Scientist: Our target is a Bet v1-like protein from the leotiomyceta fungi, possibly a single domain of it, and the binder is a nanobody.

The target sequence is MPDITTDVTRIIDAPIGQVWGIVTSFGAEILWFPKCVSSSLEGYGPGSVRTILWESNQWVNEVREVMLFCDPVKHHLRFQVHNKDVGETEGGIFSNIVLEDIDGKSTKFRWYGESNPLEDPVLRASLLTYVENMYADCAEAIGQKLSRK

The starting binder is QVQLQESGGGLVQPGSSLRLSCAASGFDFDKEYMHWVRQAPGKGPEWVSIIIGDGNRTNYATSVKGRFSISRDNPSKTLYLQMNSLRPEDSAVYYCARYEFKGGSPFGAYGKAYRGQGTQVTVSS

This is the structural model for those sequences.
Amino acid sequence: MPDITTDVTRIIDAPIGQVWGIVTSFGAEILWFPKCVSSSLEGYGPGSVRTILWESNQWVNEVREVMLFCDPVKHHLRFQVHNKDVGETEGGIFSNIVLEDIDGKSTKFRWYGESNPLEDPVLRASLLTYVENMYADCAEAIGQKLSRK
Amino acid sequence: QVQLQESGGGLVQPGSSLRLSCAASGFDFDKEYMHWVRQAPGKGPEWVSIIIGDGNRTNYATSVKGRFSISRDNPSKTLYLQMNSLRPEDSAVYYCARYEFKGGSPFGAYGKAYRGQGTQVTVSS
């Protein structure tokens, strides 16, 4: 069974509806995702596939993600990583974004991953640490986008 | 050429502290994730800790969490491991390590591993 592998929580100084609008706009990541080079979307809503390309250490990285569900009442978005280099074997790799309203002004933003543990502890630590940093940077980028009008 | 040189090991009593250093050259240290790994006699290598390029995020093996602290000084290209509350089971040769991934991140294919010669830490009463 997949374990929670990363779990980042941040407070974003913006109303929940605005944050929700950003995180659920699959295909528009060029507008907010840190160091994004391009993004695209195949299909719409659950079952749609986004592709994000971004720069890291002068290289271009790629992730493909399938939207599994989007619950606007609970503000819970779940998607699955589907990269060629990261197999879908043994339960898959999943992401969840969950938002909670704070006073109508701020948003508790939580992004957590689920996957089976990798056997190589160095690879596991590298991937988890990279993903934790990326999730935190995304939360900050969203806040900066929304606070500057 | 990538070079990593560990120092700061020694023989100490349980409960003591030690600070390990690793001097790095031959690569863009400021952008690389850096690790500490250790190897006790007769055992395989054990991952200890990781720090990202700018130093703002770290992770630790469960066996050392709360006792060890990884840090870096990018201007001097130096990686550190502060080891507190040392135990006999922490005895090992400690290596700083750099792992290279295609694309500069763990999303890429696994590349090369680089380590120094190691520094011996022995914790005994």
């Amino acid at each position: 069974m997949p374990d929670i592998t990363t779990d980042v929580t941040r407070i974003i100084d913006a109303p929940i509806g605005q944050v929700w609008g950003i995180v659920t706009s699959f295909g528009a990541e060029i507008l907010w995702f840190p160091k994004c080079v391009s993004s695209s979307l195949e299909g719409y809503g659950p079952g749609s596939v986004r592709t994000i390309l971004w720069e890291s250490n002068q290289w271009v990285n790629e992730v493909r993600e399938v939207m599994l569900f989007c619950d606007p009442v609970k503000h819970h978005l779940r998607f699955q990583v589907h990269n060629k280099d990261v197999g879908e074997t043994e339960g898959g790799i999943f992401s969840n974004i969950v938002l909670e309203d704070i006073d109508g002004k701020s948003t508790k933003f939580r992004w957590y991953g689920e996957s089976n543990p990798l056997e190589d502890p160095v690879l596991r630590a590298s991937l988890l640490t990279y993903v934790e940093n990326m999730y935190a940077d995304c939360a900050e980028a969203i806040g900066q986008k929304l606070s500057r009008k | 050429q990538v070079q990593l040189q560990e120092s700061g090991g020694g023989l100490v009593q349980p409960g003591s502290s030690l600070r390990l250093s690793c001097a790095a050259s031959g690569f863009d240290f400021d952008k690389e994730y850096m690790h500490w790994v250790r190897q006790a006699p007769g055992k395989g290598p054990e991952w200890v800790s990781i720090i990202i390029g700018d130093g703002n995020r770290t992770n630790y093996a469960t066996s050392v969490k709360g006792r060890f602290s990884i840090s870096r000084d990018n201007p001097s290209k130096t990686l550190y491991l502060q080891m507190n509350s040392l135990r006999p089971e922490d005895s090992a040769v400690y290596y700083c390590a750099r792992y290279e991934f295609k694309g500069g991140s763990p999303f890429g294919a696994y590349g090369k591993a680089y380590r120094g010669q190691g520094t011996q830490v022995t914790v005994s009463s």

Where do they meet?

Colleague: Mainly along the target helix from Pro121 to Asp137, and at neighbouring loops and strands. Every structure and binding outcome here is computed, not measured. Numbering runs sequentially along each chain, without an antibody scheme.

Scientist: Let's call the best design at each point the parent sequence. Would you expect E32F with N59L to loosen the starting binder's hold?

Colleague: No, the pair is predicted to tighten it, and both carry forward. In CDR1, Glu32 has no stable partner, whereas Phe32 rests against target Gln58. In CDR2, Leu59 trades Asn59's hydrogen bonds to target Thr129 and Glu132 for packing against Ala125, Leu128 and Thr129, a largely nonpolar patch that plausibly suits leucine. Binder Arg57 also gains a salt bridge to target Glu132. Neither substitution can be credited alone.

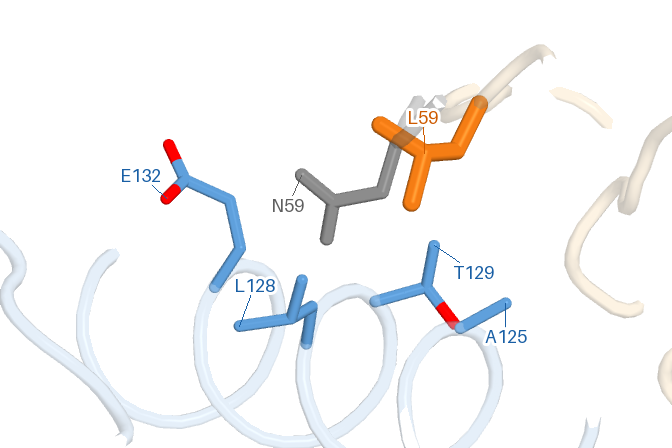
N59L beside target Ala125, Leu128, Thr129 and Glu132, with the old side chain gray, the new one orange and target residues blue. Only one of the repeated predictions is pictured each time, with dashes for its possible hydrogen bonds; some don't hold up in repeat predictions, and the text doesn't count them.

Scientist: How would you describe the impact of P106Y on binding?

Colleague: Strongly negative, the predictions say. Pro106 in CDR3 nestles against target Trp59, Ser126, Leu127 and Tyr130, and with tyrosine no reliable binding arrangement emerges. Proline's compact ring and constrained backbone may both matter.

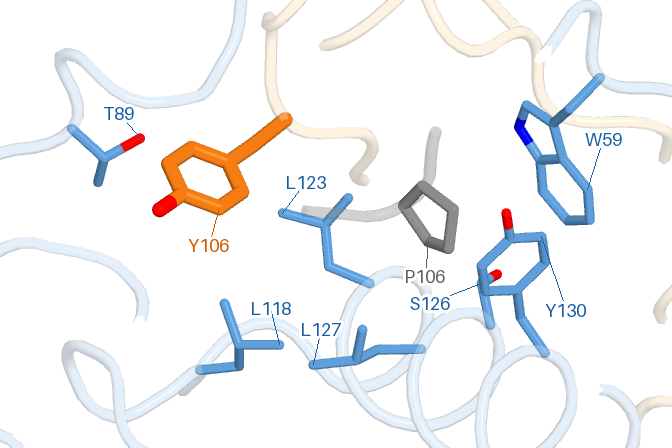
P106Y overlaid on the parent pose, near target Trp59, Ser126, Leu127 and Tyr130.

Scientist: Should we consider F32W a downgrade from the parent sequence?

Colleague: Yes, a predicted downgrade. The larger ring lies against target Trp59 instead of Gln58, while binder Arg57 switches its salt bridge from target Glu132 to Asp137 and binder Tyr110 leaves target Val122. The extra bulk may disturb the wider fit.

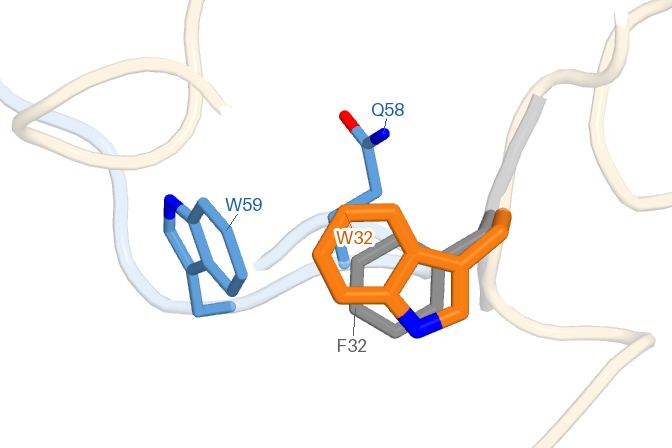
F32W with target Gln58 and Trp59.

Scientist: Would the I50L candidate bind less well than the parent sequence?

Colleague: Yes, it is expected to bind far less well. Ile50 in CDR2 meets Ala125 and Ser126 on the target helix, and the leucine version cannot be placed with confidence. Both are hydrophobic and equal in size, so the branching probably matters.

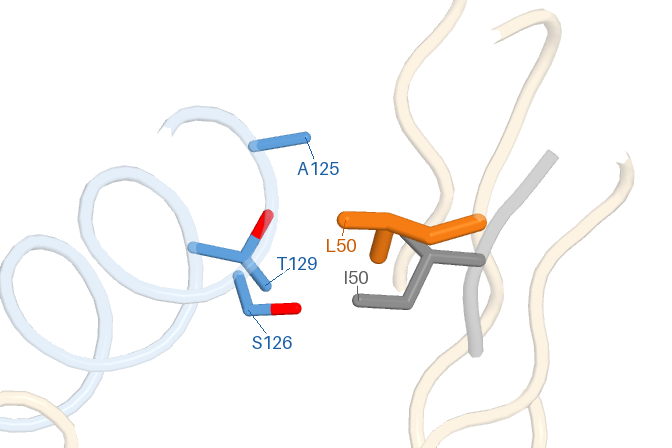
I50L with target Ala125, Ser126 and Thr129.

Scientist: Would swapping the parent sequence for the S105Y candidate improve our binder?

Colleague: Yes, a computed improvement, and it is kept. Ser105 in CDR3 only grazes target Trp59, while tyrosine reaches Val60 and Val86. Binder Gly104 also gains a backbone-to-backbone hydrogen bond with target Val60. The ring probably covers nonpolar surface beyond serine's reach.

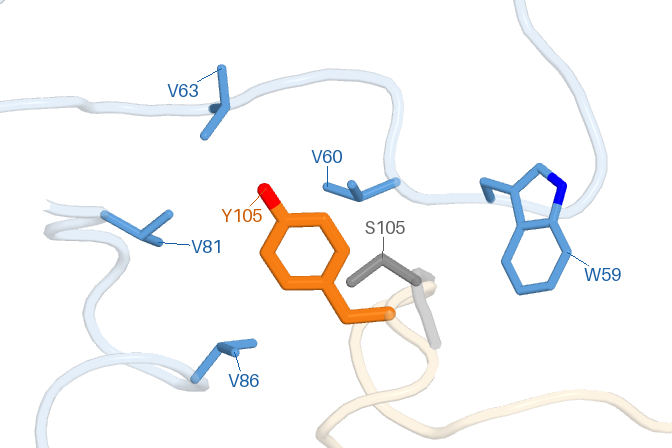
S105Y with target Trp59, Val60 and Val86.

Scientist: Would you expect F32Y with I50L to loosen the hold?

Colleague: Yes, the predicted hold loosens greatly. In the parent sequence, Phe32 touches target Gln58 and Ile50 touches target Ala125 and Ser126, but this candidate has no dependable placement. I50L is already damaging alone, so Tyr32 cannot be judged.

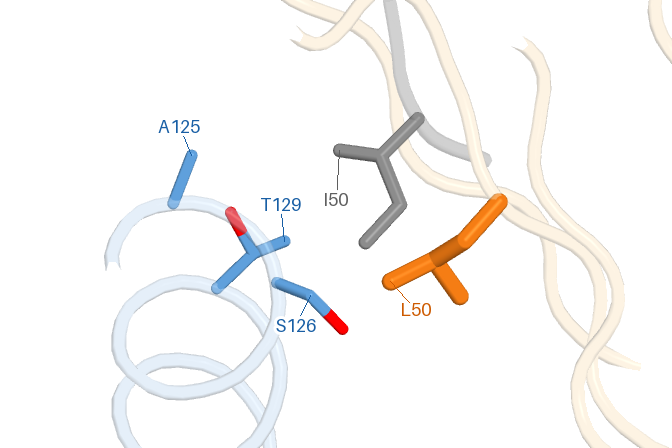
I50L beside target Ala125, Ser126 and Thr129.

Scientist: What is the impact of Y33A together with Y105F?

Colleague: Very negative in the modelling. Tyr33 in CDR1 lies against target Gln58, Trp59, Thr129 and Tyr130, and binder Tyr105 against target Val60 and Val86. No convincing complex remains afterwards. Losing Tyr33's ring is chemically more drastic than losing Tyr105's hydroxyl, but their effects are not separated here.

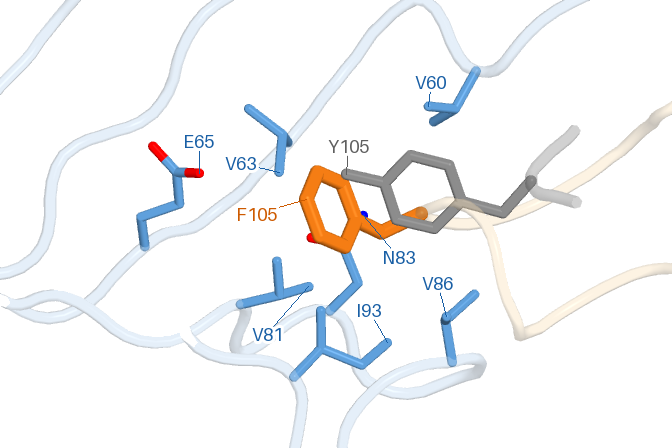
Y105F overlaid on the parent pose, near target Val60, Asn83, Val86 and Ile93.

Scientist: Does R57D count as a downgrade?

Colleague: Yes, a large one is predicted. Arg57 in CDR2 contacts target Glu132 and Asn133, forming a salt bridge with the glutamate, although it sits near the target's like-charged Arg10. With aspartate the pose becomes uncertain. Repulsion from Glu132 may outweigh any relief near Arg10.

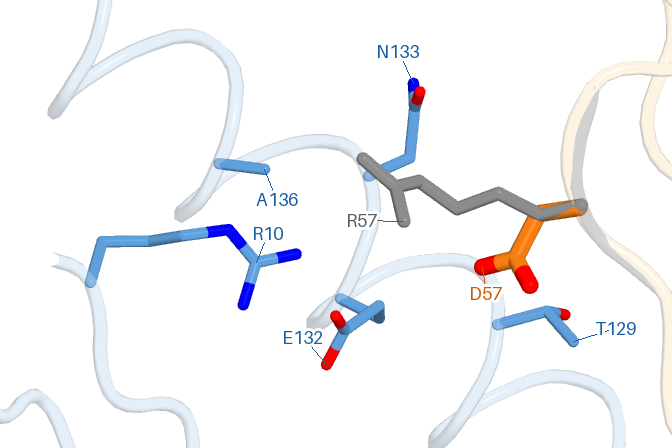
R57D overlaid on the parent pose, near target Arg10, Glu132 and Asn133.

Scientist: Would R57K bind less well than the parent sequence?

Colleague: Yes, far less well by prediction, again without a trustworthy pose. Lysine keeps the positive charge, so charge alone seems insufficient. Arginine's reach and flat, hydrogen-bonding tip may be what suits target Glu132 and Asn133.

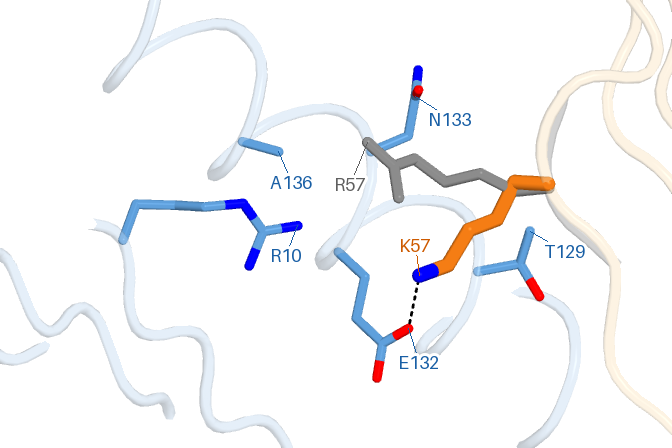
R57K with target Arg10, Glu132 and Asn133.

Scientist: Would switching to A109G improve our binder?

Colleague: Yes, a large predicted improvement, and it joins the parent sequence. Ala109 in CDR3 has no lasting target contact, and glycine merely brushes target Leu123, so direct contact explains little. Elsewhere, binder Ile50, Tyr105 and Pro106 gain packing with target Thr129, Ile93 and Leu123 respectively, while binder Tyr33 loses its packing with target Gln58. Glycine may let the loop settle more closely.

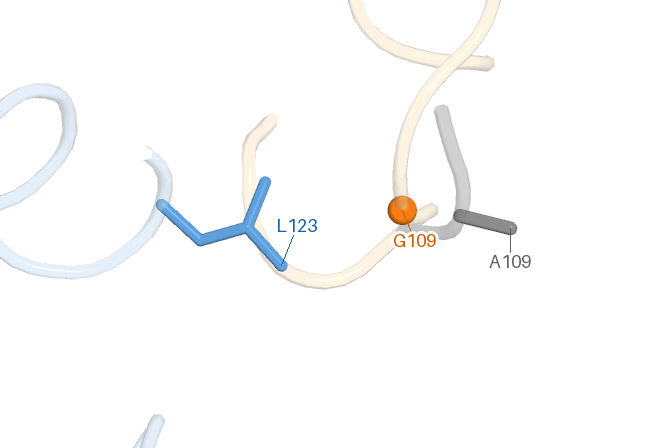
A109G with target Leu123.

Scientist: Would you expect Y110F to loosen the hold?

Colleague: No, the modelled hold is about the same, and the parent sequence stays. Tyr110 in CDR3 lies against target Asp120, Val122 and Leu123 and hydrogen-bonds to Asp120. Phenylalanine keeps the packing without that bond, suggesting the hydroxyl adds little.

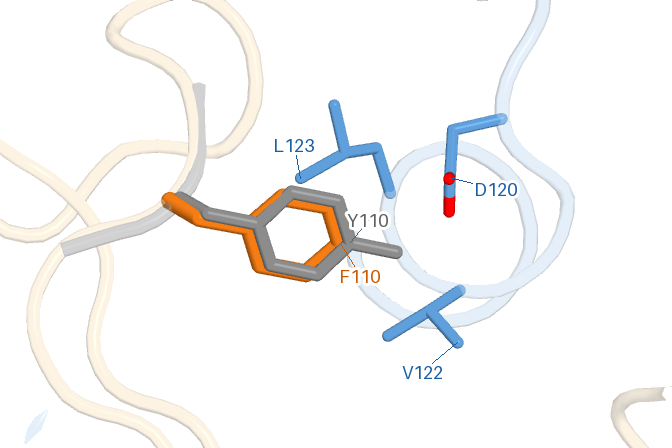
Y110F with target Asp120, Val122 and Leu123.

Scientist: How would you describe the impact of Y33P?

Colleague: Strongly negative, as computed. Binder Tyr33 contacts target Trp59, Thr129 and Tyr130, and its backbone hydrogen-bonds to Gln58. Proline only skims target Asn57, and the binder shifts, its Phe32 losing target Gln58. Proline has neither an aromatic ring nor a backbone amide hydrogen, and either absence could contribute.

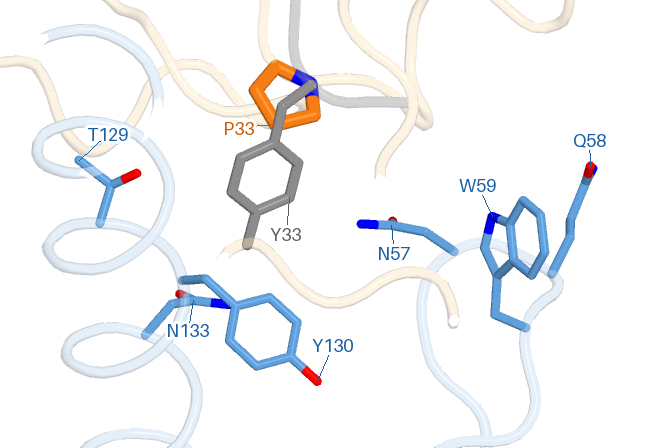
Y33P with target Asn57, Gln58, Trp59, Thr129 and Tyr130.

Scientist: Should Y110V be considered a downgrade?

Colleague: No, it is predicted to be essentially a lateral move, so the parent sequence keeps Tyr110. Valine gives up the hydrogen bond and the packing around target Asp120 and Val122, retaining just a light touch on Leu123. Those contacts appear dispensable.

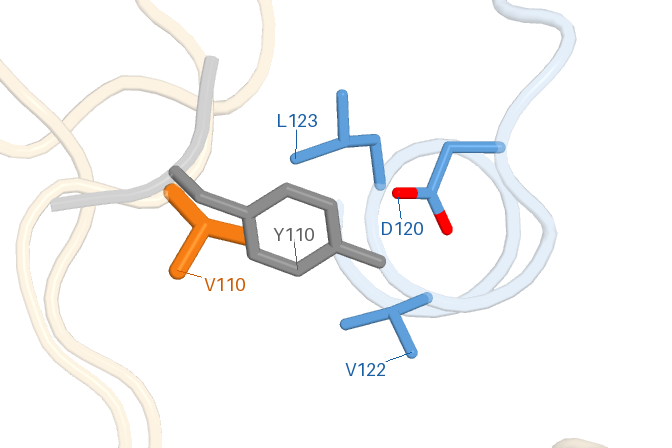
Y110V with target Asp120, Val122 and Leu123.

Scientist: Would the Y105G candidate bind less well?

Colleague: Yes, weaker binding is expected. Binder Tyr105 now sits against target Val60, Asn83 and Ile93, whereas glycine hardly reaches Trp59 and Val60. Binder Gly103 also loses its backbone hydrogen bond to target Asn83. As with serine, a small residue seems to leave this patch underused.

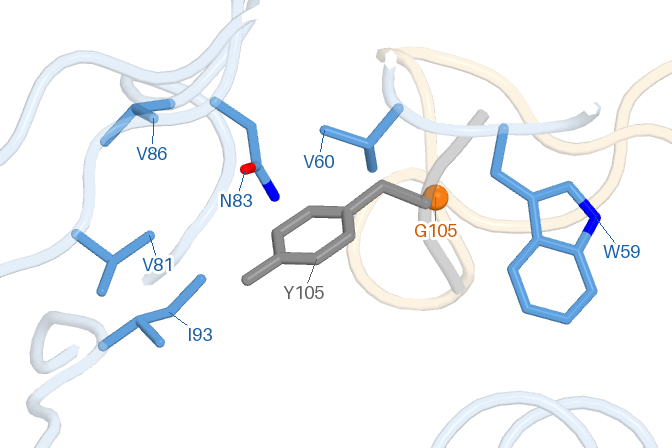
Y105G with target Trp59, Val60, Asn83 and Ile93.

Scientist: Would swapping the parent sequence for Y110R be an improvement?

Colleague: No, a major predicted setback. Arginine keeps none of tyrosine's contacts and forms no steady pairing even with target Asp120. The binder shifts, its Ile52 and Leu59 losing target Asn133 and Thr129 respectively. Since valine is tolerated, the likelier problem is a long, charged side chain beside the target's nonpolar Val122 and Leu123.

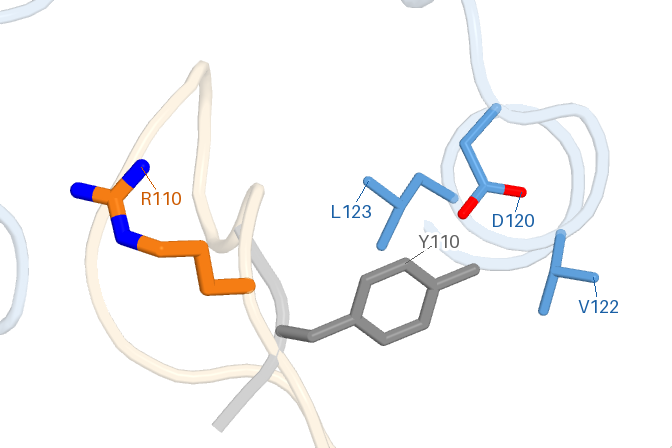
Y110R with target Asp120, Val122 and Leu123.

Scientist: Would you expect F32T with Y33G to loosen the hold?

Colleague: Yes, severely, according to the prediction. The pair removes the rings that meet target Gln58, Trp59, Thr129 and Tyr130, and no clear pose results. That fits a need for aromatic packing in CDR1, though the blame cannot be divided.

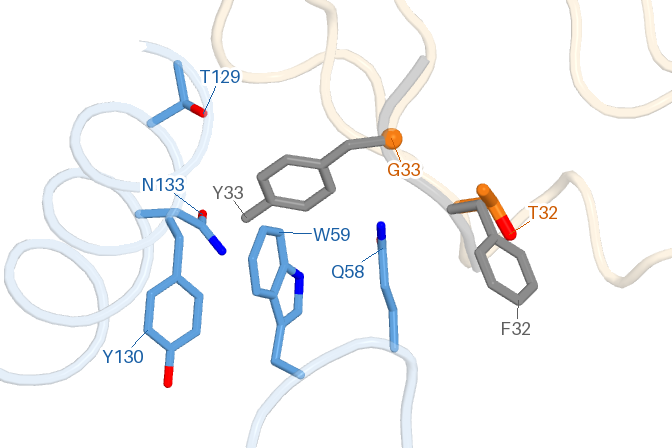
F32T and Y33G overlaid on the parent pose, near target Gln58, Trp59, Thr129 and Tyr130.

Scientist: Which design comes out best overall?

Colleague: The one carrying E32F, N59L, S105Y and A109G. It is predicted to bind far better than the start, with a confidently modelled interface.

Its sequence is QVQLQESGGGLVQPGSSLRLSCAASGFDFDKFYMHWVRQAPGKGPEWVSIIIGDGNRTLYATSVKGRFSISRDNPSKTLYLQMNSLRPEDSAVYYCARYEFKGGYPFGGYGKAYRGQGTQVTVSS

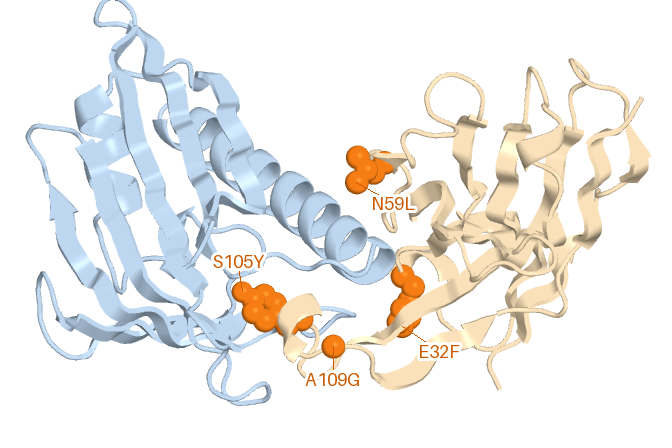
The whole final complex, with the target pale blue, the binder pale orange and side chains that differ from the start as orange spheres.

Scientist: So what does this target want from a binder?

Colleague: Along the target helix, the predictions favor well-fitted hydrophobic side chains: isoleucine at binder position 50, and leucine at 59, whose benefit is seen only alongside Phe32. They also favor arginine at 57, facing target Glu132 and Asn133. Around the target loop from Gln58 to Val60, they favor the binder's aromatic Phe32, Tyr33 and Tyr105, with compact Pro106 between loop and helix and glycine at 109. Binder Trp47, Phe101 and Phe107 add packing, though no candidate tests them.

The predictions argue against leucine at 50, lysine or aspartate at 57, larger rings at 32 or 106, proline at 33 and small residues at 105. Position 110 accepts tyrosine, phenylalanine or valine, but arginine there is best avoided.